Client: The site centers on a tryptophan in a strand of p53 and DNA damage-regulated protein 1, and my binder is an antibody Fv.

The target: MESNEVLLLLQGLETAGEKVLTIRQEVVDLDRRRNSNREAIRSLKNMSKVKDMSSEKVWIAVGNTFLHIPFTLAEERLEQDQKALDISINKLRSRLKDRVNDLRDIEGKKELQGFGLKALDRHELEMVHQTIQSNIPQTKKFDANQF

The starting design: VH: QVQLVQSGAEVKKPGSSVKVSCKASGGSISRLAISWVRQAPGQGLEWMGWILGIFGLKNYAQKFQGRVIITADESSNTAYMELNSLKSEDTAVYYCAKARYYYNRELIVPLYLQFDIWGQGTMVTVSS VL: DIVLTQTPLSLPVSLGDQASISCRSSQSLVSSAALDRFHWYLQKPGQSPKLLIYKVSTRFSGVPDRFSGSGSGTDFTLKISRVEAEDLGVYFCSQDDPDDKATFGAGTKLELK

This is the structural model for those sequences.
């Protein structure tokens, strides 16, 4: 029985819900970085179409600071980061789908039927489904500033 | 439009230090690329360094490395240039000047040091 | 370090003359991006310098069209088609390097004969 087993299932339900929301947030955060990198790559490509940038340097963000590196190296680094972000996002999206299935399996157990318990509200579940289907709301385009 | 207003003239003894201020209006000092340029009497212009305060970036001319400290204070909207171990050859008018730059979140495009706005200058006289 | 050599150091003119000021860089500016780092300034007596021409040939806002800049490689020229009294003063070329450090020429004094 019964009360101890139900308590463990309720703890598992809460844990499964938290995992779903955590992974979904990670996907959103990485997608913001992917969009920012795309804008930077576009900027570098646009500059090289207009001018010969082979002798120039740019300041590229690394963590909380900037490094002053050759233009071509910055371009290569941003392209490599973009590939790594794509891979990470795809892996996280697959894991998110798996964690949603885990949550559904716990919610469907007979020991919890009749309690009407749900780990995620309707809004949260909709956001998670959008994230799984690669329908992430577009992040706001970063503004270029000329000072 | 951005304007730069500098502190008043100073007379200093050799071996001392001077700190010249450059107050911005019409824009945030920390978001401006502020350079310091000096001009000895009857001489040309000499670039000393720049600061881009919002990113914590600084650059100094090799000649002044170790003697010059350029800072920006967002709360007073003021940039400072401090020159240490003064010598008589440091007698000059010191200007602050703004240059343009481009910023995208992941990178700053090369700074083009085209000084489009200048302060009025601060005379610093170093004499025994 | 880049060295900018201006010639002449003094240029006496009459009003209405054409004037030509040269600046030679110790470091060749062959790419179009490198040329964006070359500029001209005018300092009138008792005033701060003012940006006159940037990126070799682009006039700054408010600069009359009698001013023109040109050049590539190591050799750069500022021309004034008809000198006016307000054009008198000291002209400086400048160049910034890819490490974002600036250098100025020694200046050319444009003065009346």
């Amino acid at each position: 029985m019964e009360s101890n087993e139900v308590l463990l299932l309720l703890q598992g339900l809460e844990t499964a819900g938290e995992k779903v929301l955590t992974i979904r947030q990670e996907v959103v955060d990485l997608d913001r970085r992917r969009n920012s990198n795309r804008e930077a790559i576009r900027s570098l490509k646009n500059m090289s179409k207009v001018k010969d940038m082979s002798s120039e340097k740019v300041w590229i963000a690394v963590g909380n600071t900037f490094l002053h590196i050759p233009f071509t190296l910055a371009e290569e680094r941003l392209e490599q980061d973009q590939k790594a972000l794509d891979i990470s996002i795809n892996k996280l999206r697959s894991r998110l789908k798996d964690r949603v299935n885990d949550l559904r399996d716990i919610e469907g157990k007979k020991e919890l039927q009749g309690f009407g318990l749900k780990a995620l509200d309707r809004h949260e579940l909709e956001m998670v489904h959008q994230t799984i289907q690669s329908n992430i709301p577009q992040t706001k385009k970063f503004d270029a500033n000329q000072f | 439009q951005v304007q730069l207003v500098q502190s008043g003239a100073e007379v200093k003894k050799p071996g001392s230090s001077v700190k010249v201020s450059c107050k911005a209006s019409g824009g945030s000092i920390s978001r401006l690329a502020i350079s310091w340029v000096r001009q000895a009497p009857g001489q040309g212009l000499e670039w000393m360094g720049w600061i881009l305060g919002i990113f914590g970036l600084k650059n100094y001319a090799q000649k002044f490395q170790g003697r010059v400290i350029i800072t920006a204070d967002e709360s007073s909207n003021t940039a400072y240039m401090e020159l240490n171990s003064l010598k008589s050859e440091d007698t000059a008018v010191y200007y602050c000047a703004k240059a343009r730059y481009y910023y995208n979140r992941e990178l700053i495009v090369p700074l083009y040091l085209q000084f489009d706005i200048w302060g009025q200058g601060t005379m610093v006289t170093v004499s025994s | 370090d880049i060295v900018l050599t201006q010639t002449p150091l003094s240029l006496p003119v009459s009003l209405g003359d054409q004037a030509s000021i040269s600046c030679r860089s110790s470091q060749s500016l062959v790419s179009s991006a490198a040329l964006d780092r070359f500029h001209w300034y005018l300092q009138k007596p008792g005033q701060s310098p003012k940006l006159l021409i940037y990126k070799v040939s682009t006039r700054f806002s408010g600069v009359p069209d009698r001013f023109s800049g040109s050049g590539s490689g190591t050799d750069f020229t500022l021309k004034i088609s008809r000198v006016e009294a307000e054009d008198l003063g000291v002209y400086f070329c400048s160049q910034d390097d890819p490490d974002d450090k600036a250098t100025f020429g020694a200046g050319t004094k444009l003065e009346l004969k």

Consultant: The structures are modeled, so read every binding effect as a prediction, not a measurement. Numbering runs sequentially along each chain, making that tryptophan target W59.

Client: Is heavy-chain Y to N at position 103 likely to harm binding?

Consultant: No, it is predicted to be neutral, so the starting design stays. Backbone hydrogen bonds to target N145 and F147 disappear, while heavy-chain N104 gains a possibly compensating bond to target S36.

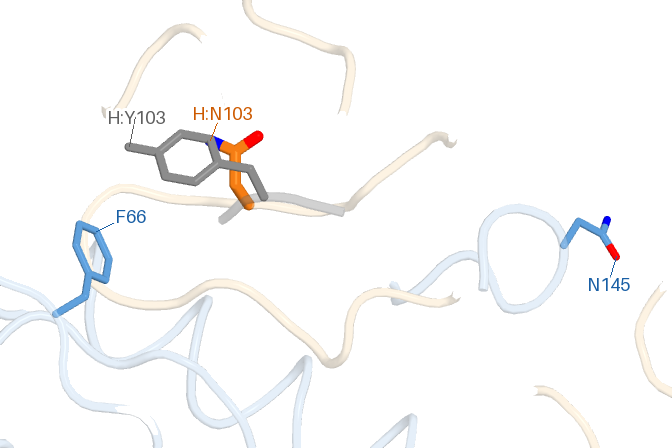
Heavy-chain Y to N at position 103, old side chain gray and new orange, with target F66 and N145 in blue. Here and below, any dashes link polar atoms that lie close in one sampled model; the description keeps to bonds found in a majority of the models.

Client: Would it hold more firmly with heavy-chain R to G at 105 and L to P at 107, plus light-chain P to H at 98 and D to E at 99?

Consultant: No, far less firmly in the prediction, which finds no reliable placement. Originally, heavy-chain L107 rests against target A40 and L44, and light-chain D99 pairs with target K57. Proline might distort the loop, but no edit is isolated.

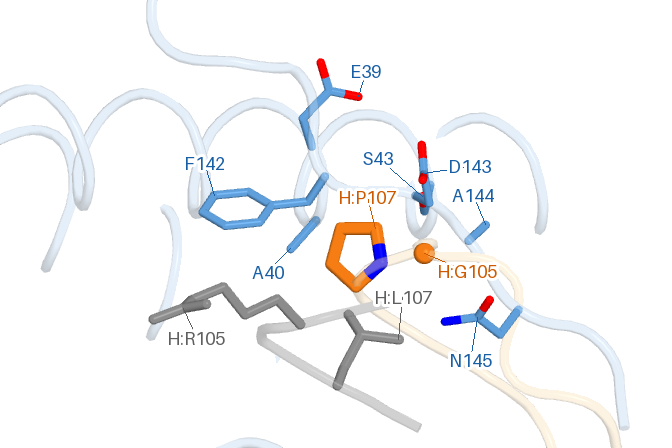
Heavy-chain R to G at 105 and L to P at 107, overlaid on the earlier pose, with target A40, S43 and F142.

Client: How does heavy-chain L to Y at 107 compare with the best design so far?

Consultant: It probably matches it, and is not kept. Tyrosine retains target A40 and L44, reaches M47 and hydrogen-bonds to S43, but heavy-chain P110 loses target V58. There seems to be room for a ring, without net reward.

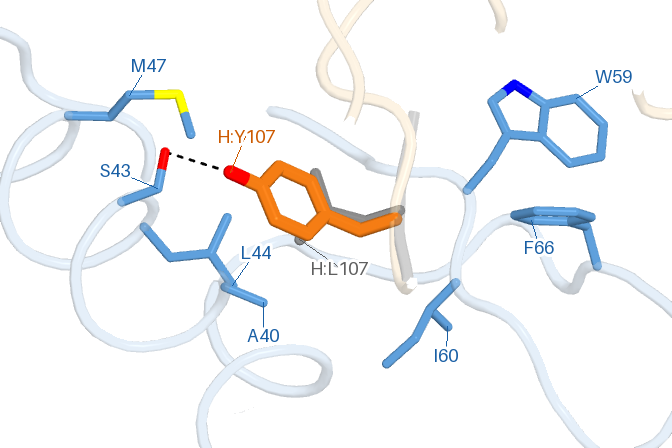
Heavy-chain L to Y at 107, with target A40, S43, L44 and M47.

Client: Does heavy-chain R to L at 100 improve binding?

Consultant: No, the prediction is roughly neutral, so arginine stays. It only grazes target Q146 and F147. With leucine, neighboring backbone bonds to target N145 and F147 vanish, suggesting that this tail contributes little.

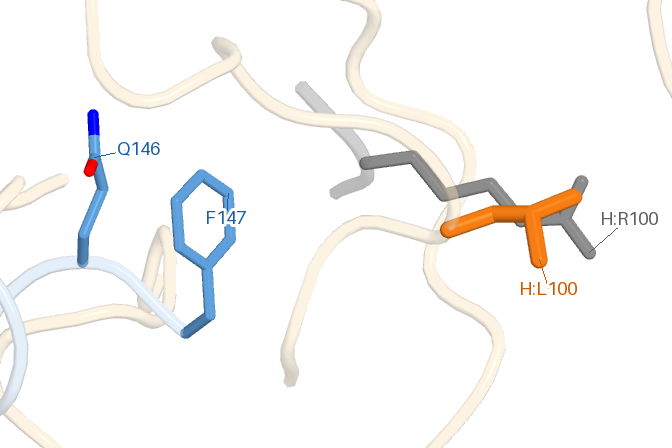
Heavy-chain R to L at 100, with target Q146 and F147.

Client: Are heavy-chain N to S at 104 and E to N at 106 likely to be harmful?

Consultant: No, they are predicted to help, and both carry forward. Heavy-chain N106 keeps the backbone bond to target A61 and adds a hydrogen bond to target N37, while position 104 remains peripheral. The amide may suit this helix better than a carboxylate, though the edits are not separated.

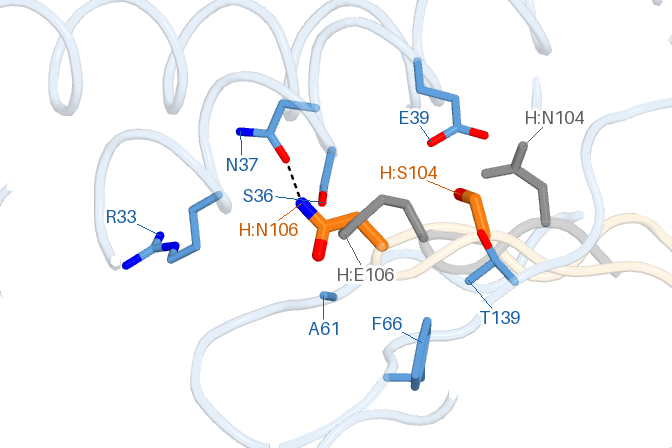
Heavy-chain N to S at 104 and E to N at 106, with target S36, N37 and A61.

Client: Would light-chain S to K at 32 give a firmer hold?

Consultant: No, a far weaker one is predicted, with no dependable pose. The serine sits against target K51 and bonds to the backbone of target D52. Lysine may crowd that loop and repel K51.

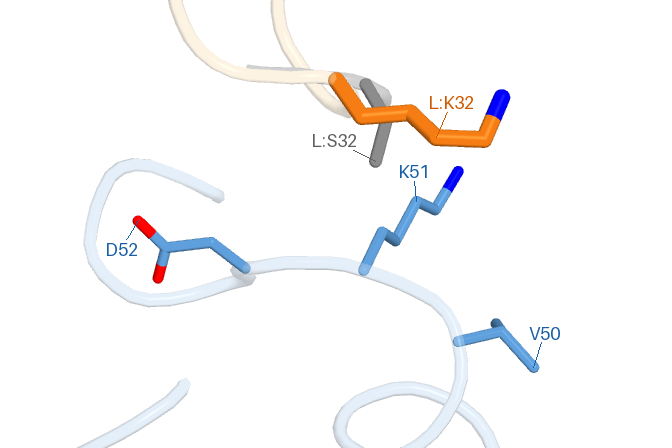
Light-chain S to K at 32, with target K51 and D52.

Client: Evaluate heavy-chain F to V at 55 with light-chain P to V at 98.

Consultant: The pair probably underperforms the best design so far. Heavy-chain V55 still meets target F66, but light-chain V98 loses proline's glancing contacts, and packing shifts elsewhere. Losing either the aromatic surface or proline's rigidity could be responsible.

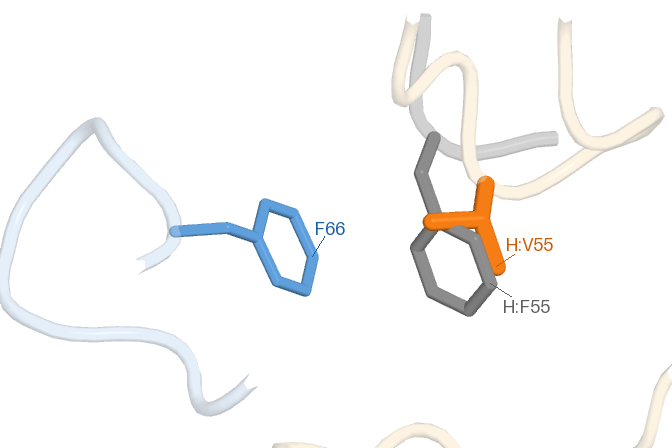
Heavy-chain F to V at 55, with target F66.

Client: Does heavy-chain Y to F at 112 with light-chain D to W at 100 improve binding?

Consultant: No, predicted binding is far worse, and the placement is uncertain. Beforehand, heavy-chain Y112 contacts target F147, and light-chain D100 skims target W59 and H68. Tryptophan may be too bulky there, though the lost hydroxyl could also matter.

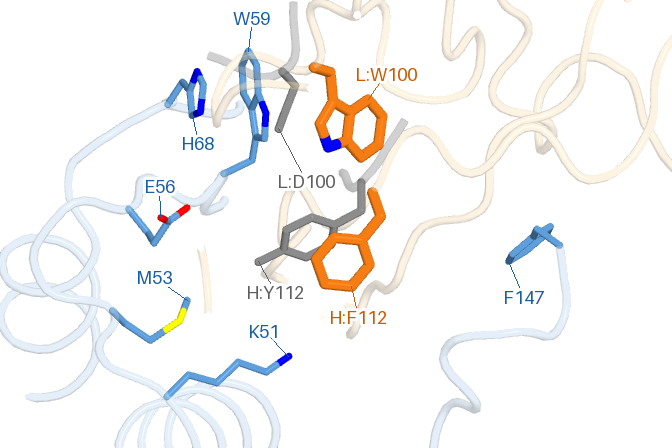
Heavy-chain Y to F at 112 and light-chain D to W at 100, with target W59, H68 and F147.

Client: Is heavy-chain L to E at 57 likely to hurt?

Consultant: Yes, it is predicted to be harmful. Glutamate still touches target W59 and also reaches target F66, but a charge against aromatic rings probably pays for shedding water in a way leucine does not.

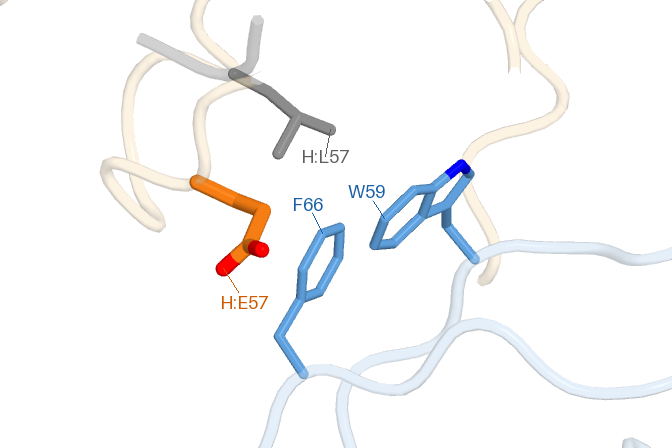
Heavy-chain L to E at 57, with target W59 and F66.

Client: Would the grip tighten with heavy-chain S to N at 104, R to Y at 105 and L to N at 107, plus light-chain S to G at 31?

Consultant: No, it is expected to loosen greatly, and no convincing pose emerges. The edits remove the leucine lying against target A40, L44 and V58, and the light-chain serine bonding to target D52 and S55. A polar residue on that greasy patch is one plausible cause.

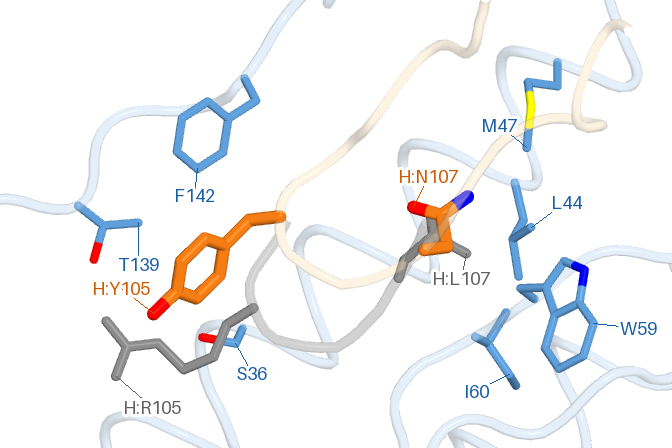
Heavy-chain R to Y at 105 and L to N at 107, with target S36, L44 and M47.

Client: Weigh heavy-chain V to L at 109 against the best design so far.

Consultant: It probably outperforms it, and is kept. Both side chains touch target M47, so the contacts explain little. Leucine may fit more snugly, and light-chain K55 also no longer sits near the like-charged target K51.

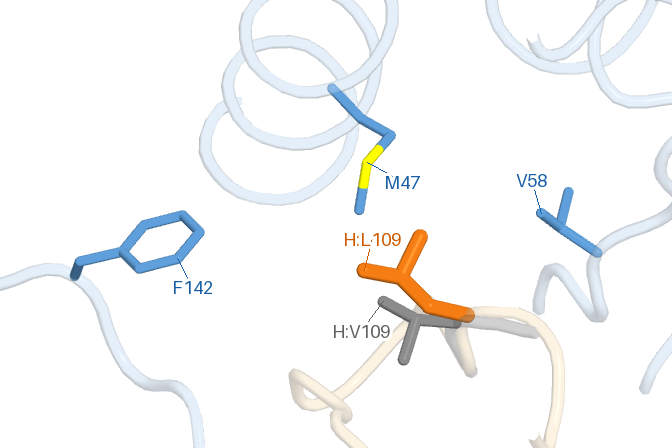
Heavy-chain V to L at 109, with target M47 and V58.

Client: Does binding improve with heavy-chain F to Y at 55, N to S at 106 and Y to W at 112, plus light-chain R to K at 37?

Consultant: No, it is predicted to become far worse. Heavy-chain Y55 keeps target F66, and light-chain K37 keeps the salt bridge to target E56. Heavy-chain W112 loses only faint contacts, but S106 lets go of target S36, N37 and A61, making it the leading suspect.

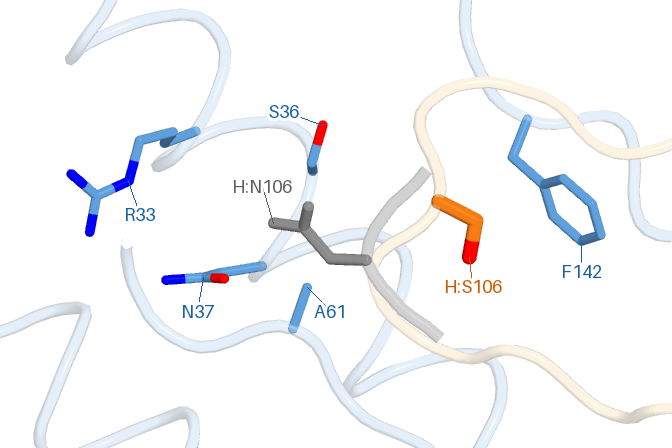
Heavy-chain N to S at 106, with target S36, N37 and A61.

Client: Is harm likely from heavy-chain Y to L at 101, Y to H at both 102 and 103, and R to S at 105?

Consultant: No, a benefit is predicted, and all carry forward. The tyrosines' marginal contacts disappear. Where arginine only brushes the target, heavy-chain S105 hydrogen-bonds to target S36 and E39, and its neighbor S104 settles against E39. A small hydroxyl may fit this helix better, though the credit belongs to the group.

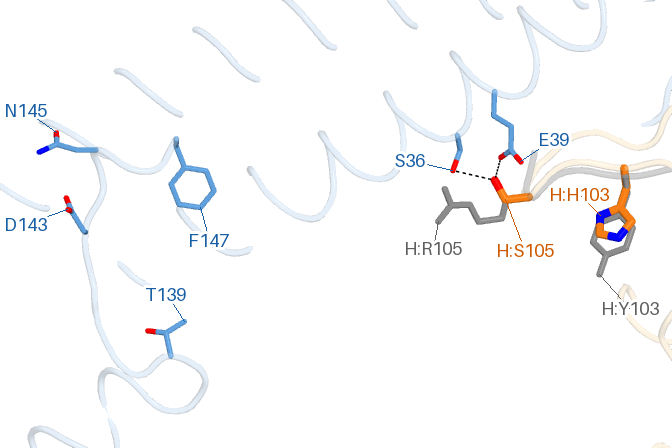
Heavy-chain R to S at 105 and Y to H at 103, with target S36, E39 and N145.

Client: Would heavy-chain H to Y at 102 and H to K at 103 make it hold more firmly?

Consultant: No, the predicted hold is far weaker. Neither position contacts the target steadily, before or after. Heavy-chain S104 loses target E39 and light-chain D99 loses target H68, but that hardly explains so large a drop.

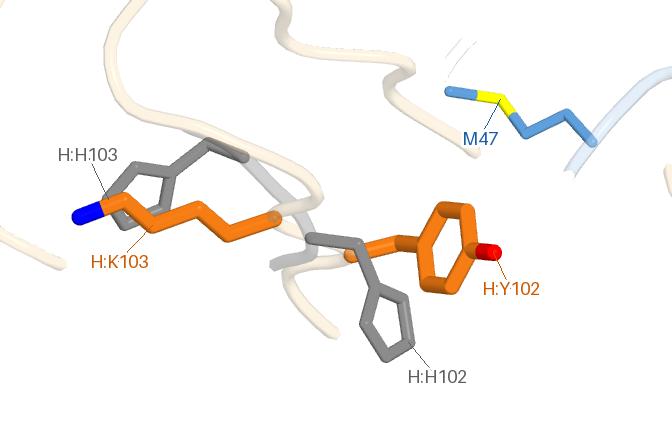
Heavy-chain H to Y at 102 and H to K at 103, with target M47.

Client: Which design is best overall?

Consultant: The one carrying heavy-chain L101, H102, H103, S104, S105, N106 and L109. It is predicted to bind far better than the start, with a confidently modeled interface.

Its sequence: VH: QVQLVQSGAEVKKPGSSVKVSCKASGGSISRLAISWVRQAPGQGLEWMGWILGIFGLKNYAQKFQGRVIITADESSNTAYMELNSLKSEDTAVYYCAKARLHHSSNLILPLYLQFDIWGQGTMVTVSS VL: DIVLTQTPLSLPVSLGDQASISCRSSQSLVSSAALDRFHWYLQKPGQSPKLLIYKVSTRFSGVPDRFSGSGSGTDFTLKISRVEAEDLGVYFCSQDDPDDKATFGAGTKLELK

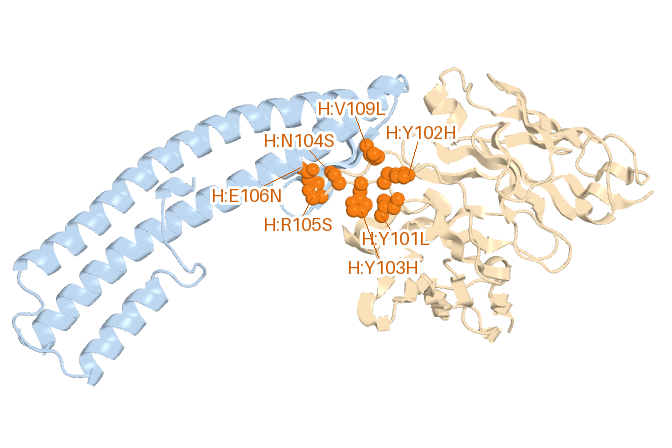
The final complex, target pale blue and binder pale orange, with side chains that differ from the start as orange spheres.

Client: What does this target want from a binder?

Consultant: The predictions favor a heavy-chain loop whose backbone pairs with target W59 and A61 through I108 and N106. Small polar side chains at heavy-chain 104 to 106 suit target S36, N37 and E39. Hydrophobic ones at 107, 109 and 110 cover target A40, L44, M47 and V58, with tyrosine tolerated at 107. Heavy-chain W50, F55, L57 and I108 give target W59 and F66 nonpolar partners, while light-chain D36, R37 and D99 offer opposite charges to target K51, E56 and K57.

They disfavor glutamate at heavy-chain 57 and lysine at light-chain 32. Less certainly, because those edits come in groups, they disfavor serine at heavy-chain 106, proline or asparagine at 107, and tyrosine at 102 paired with lysine at 103. Contacts with the target's tail appear dispensable.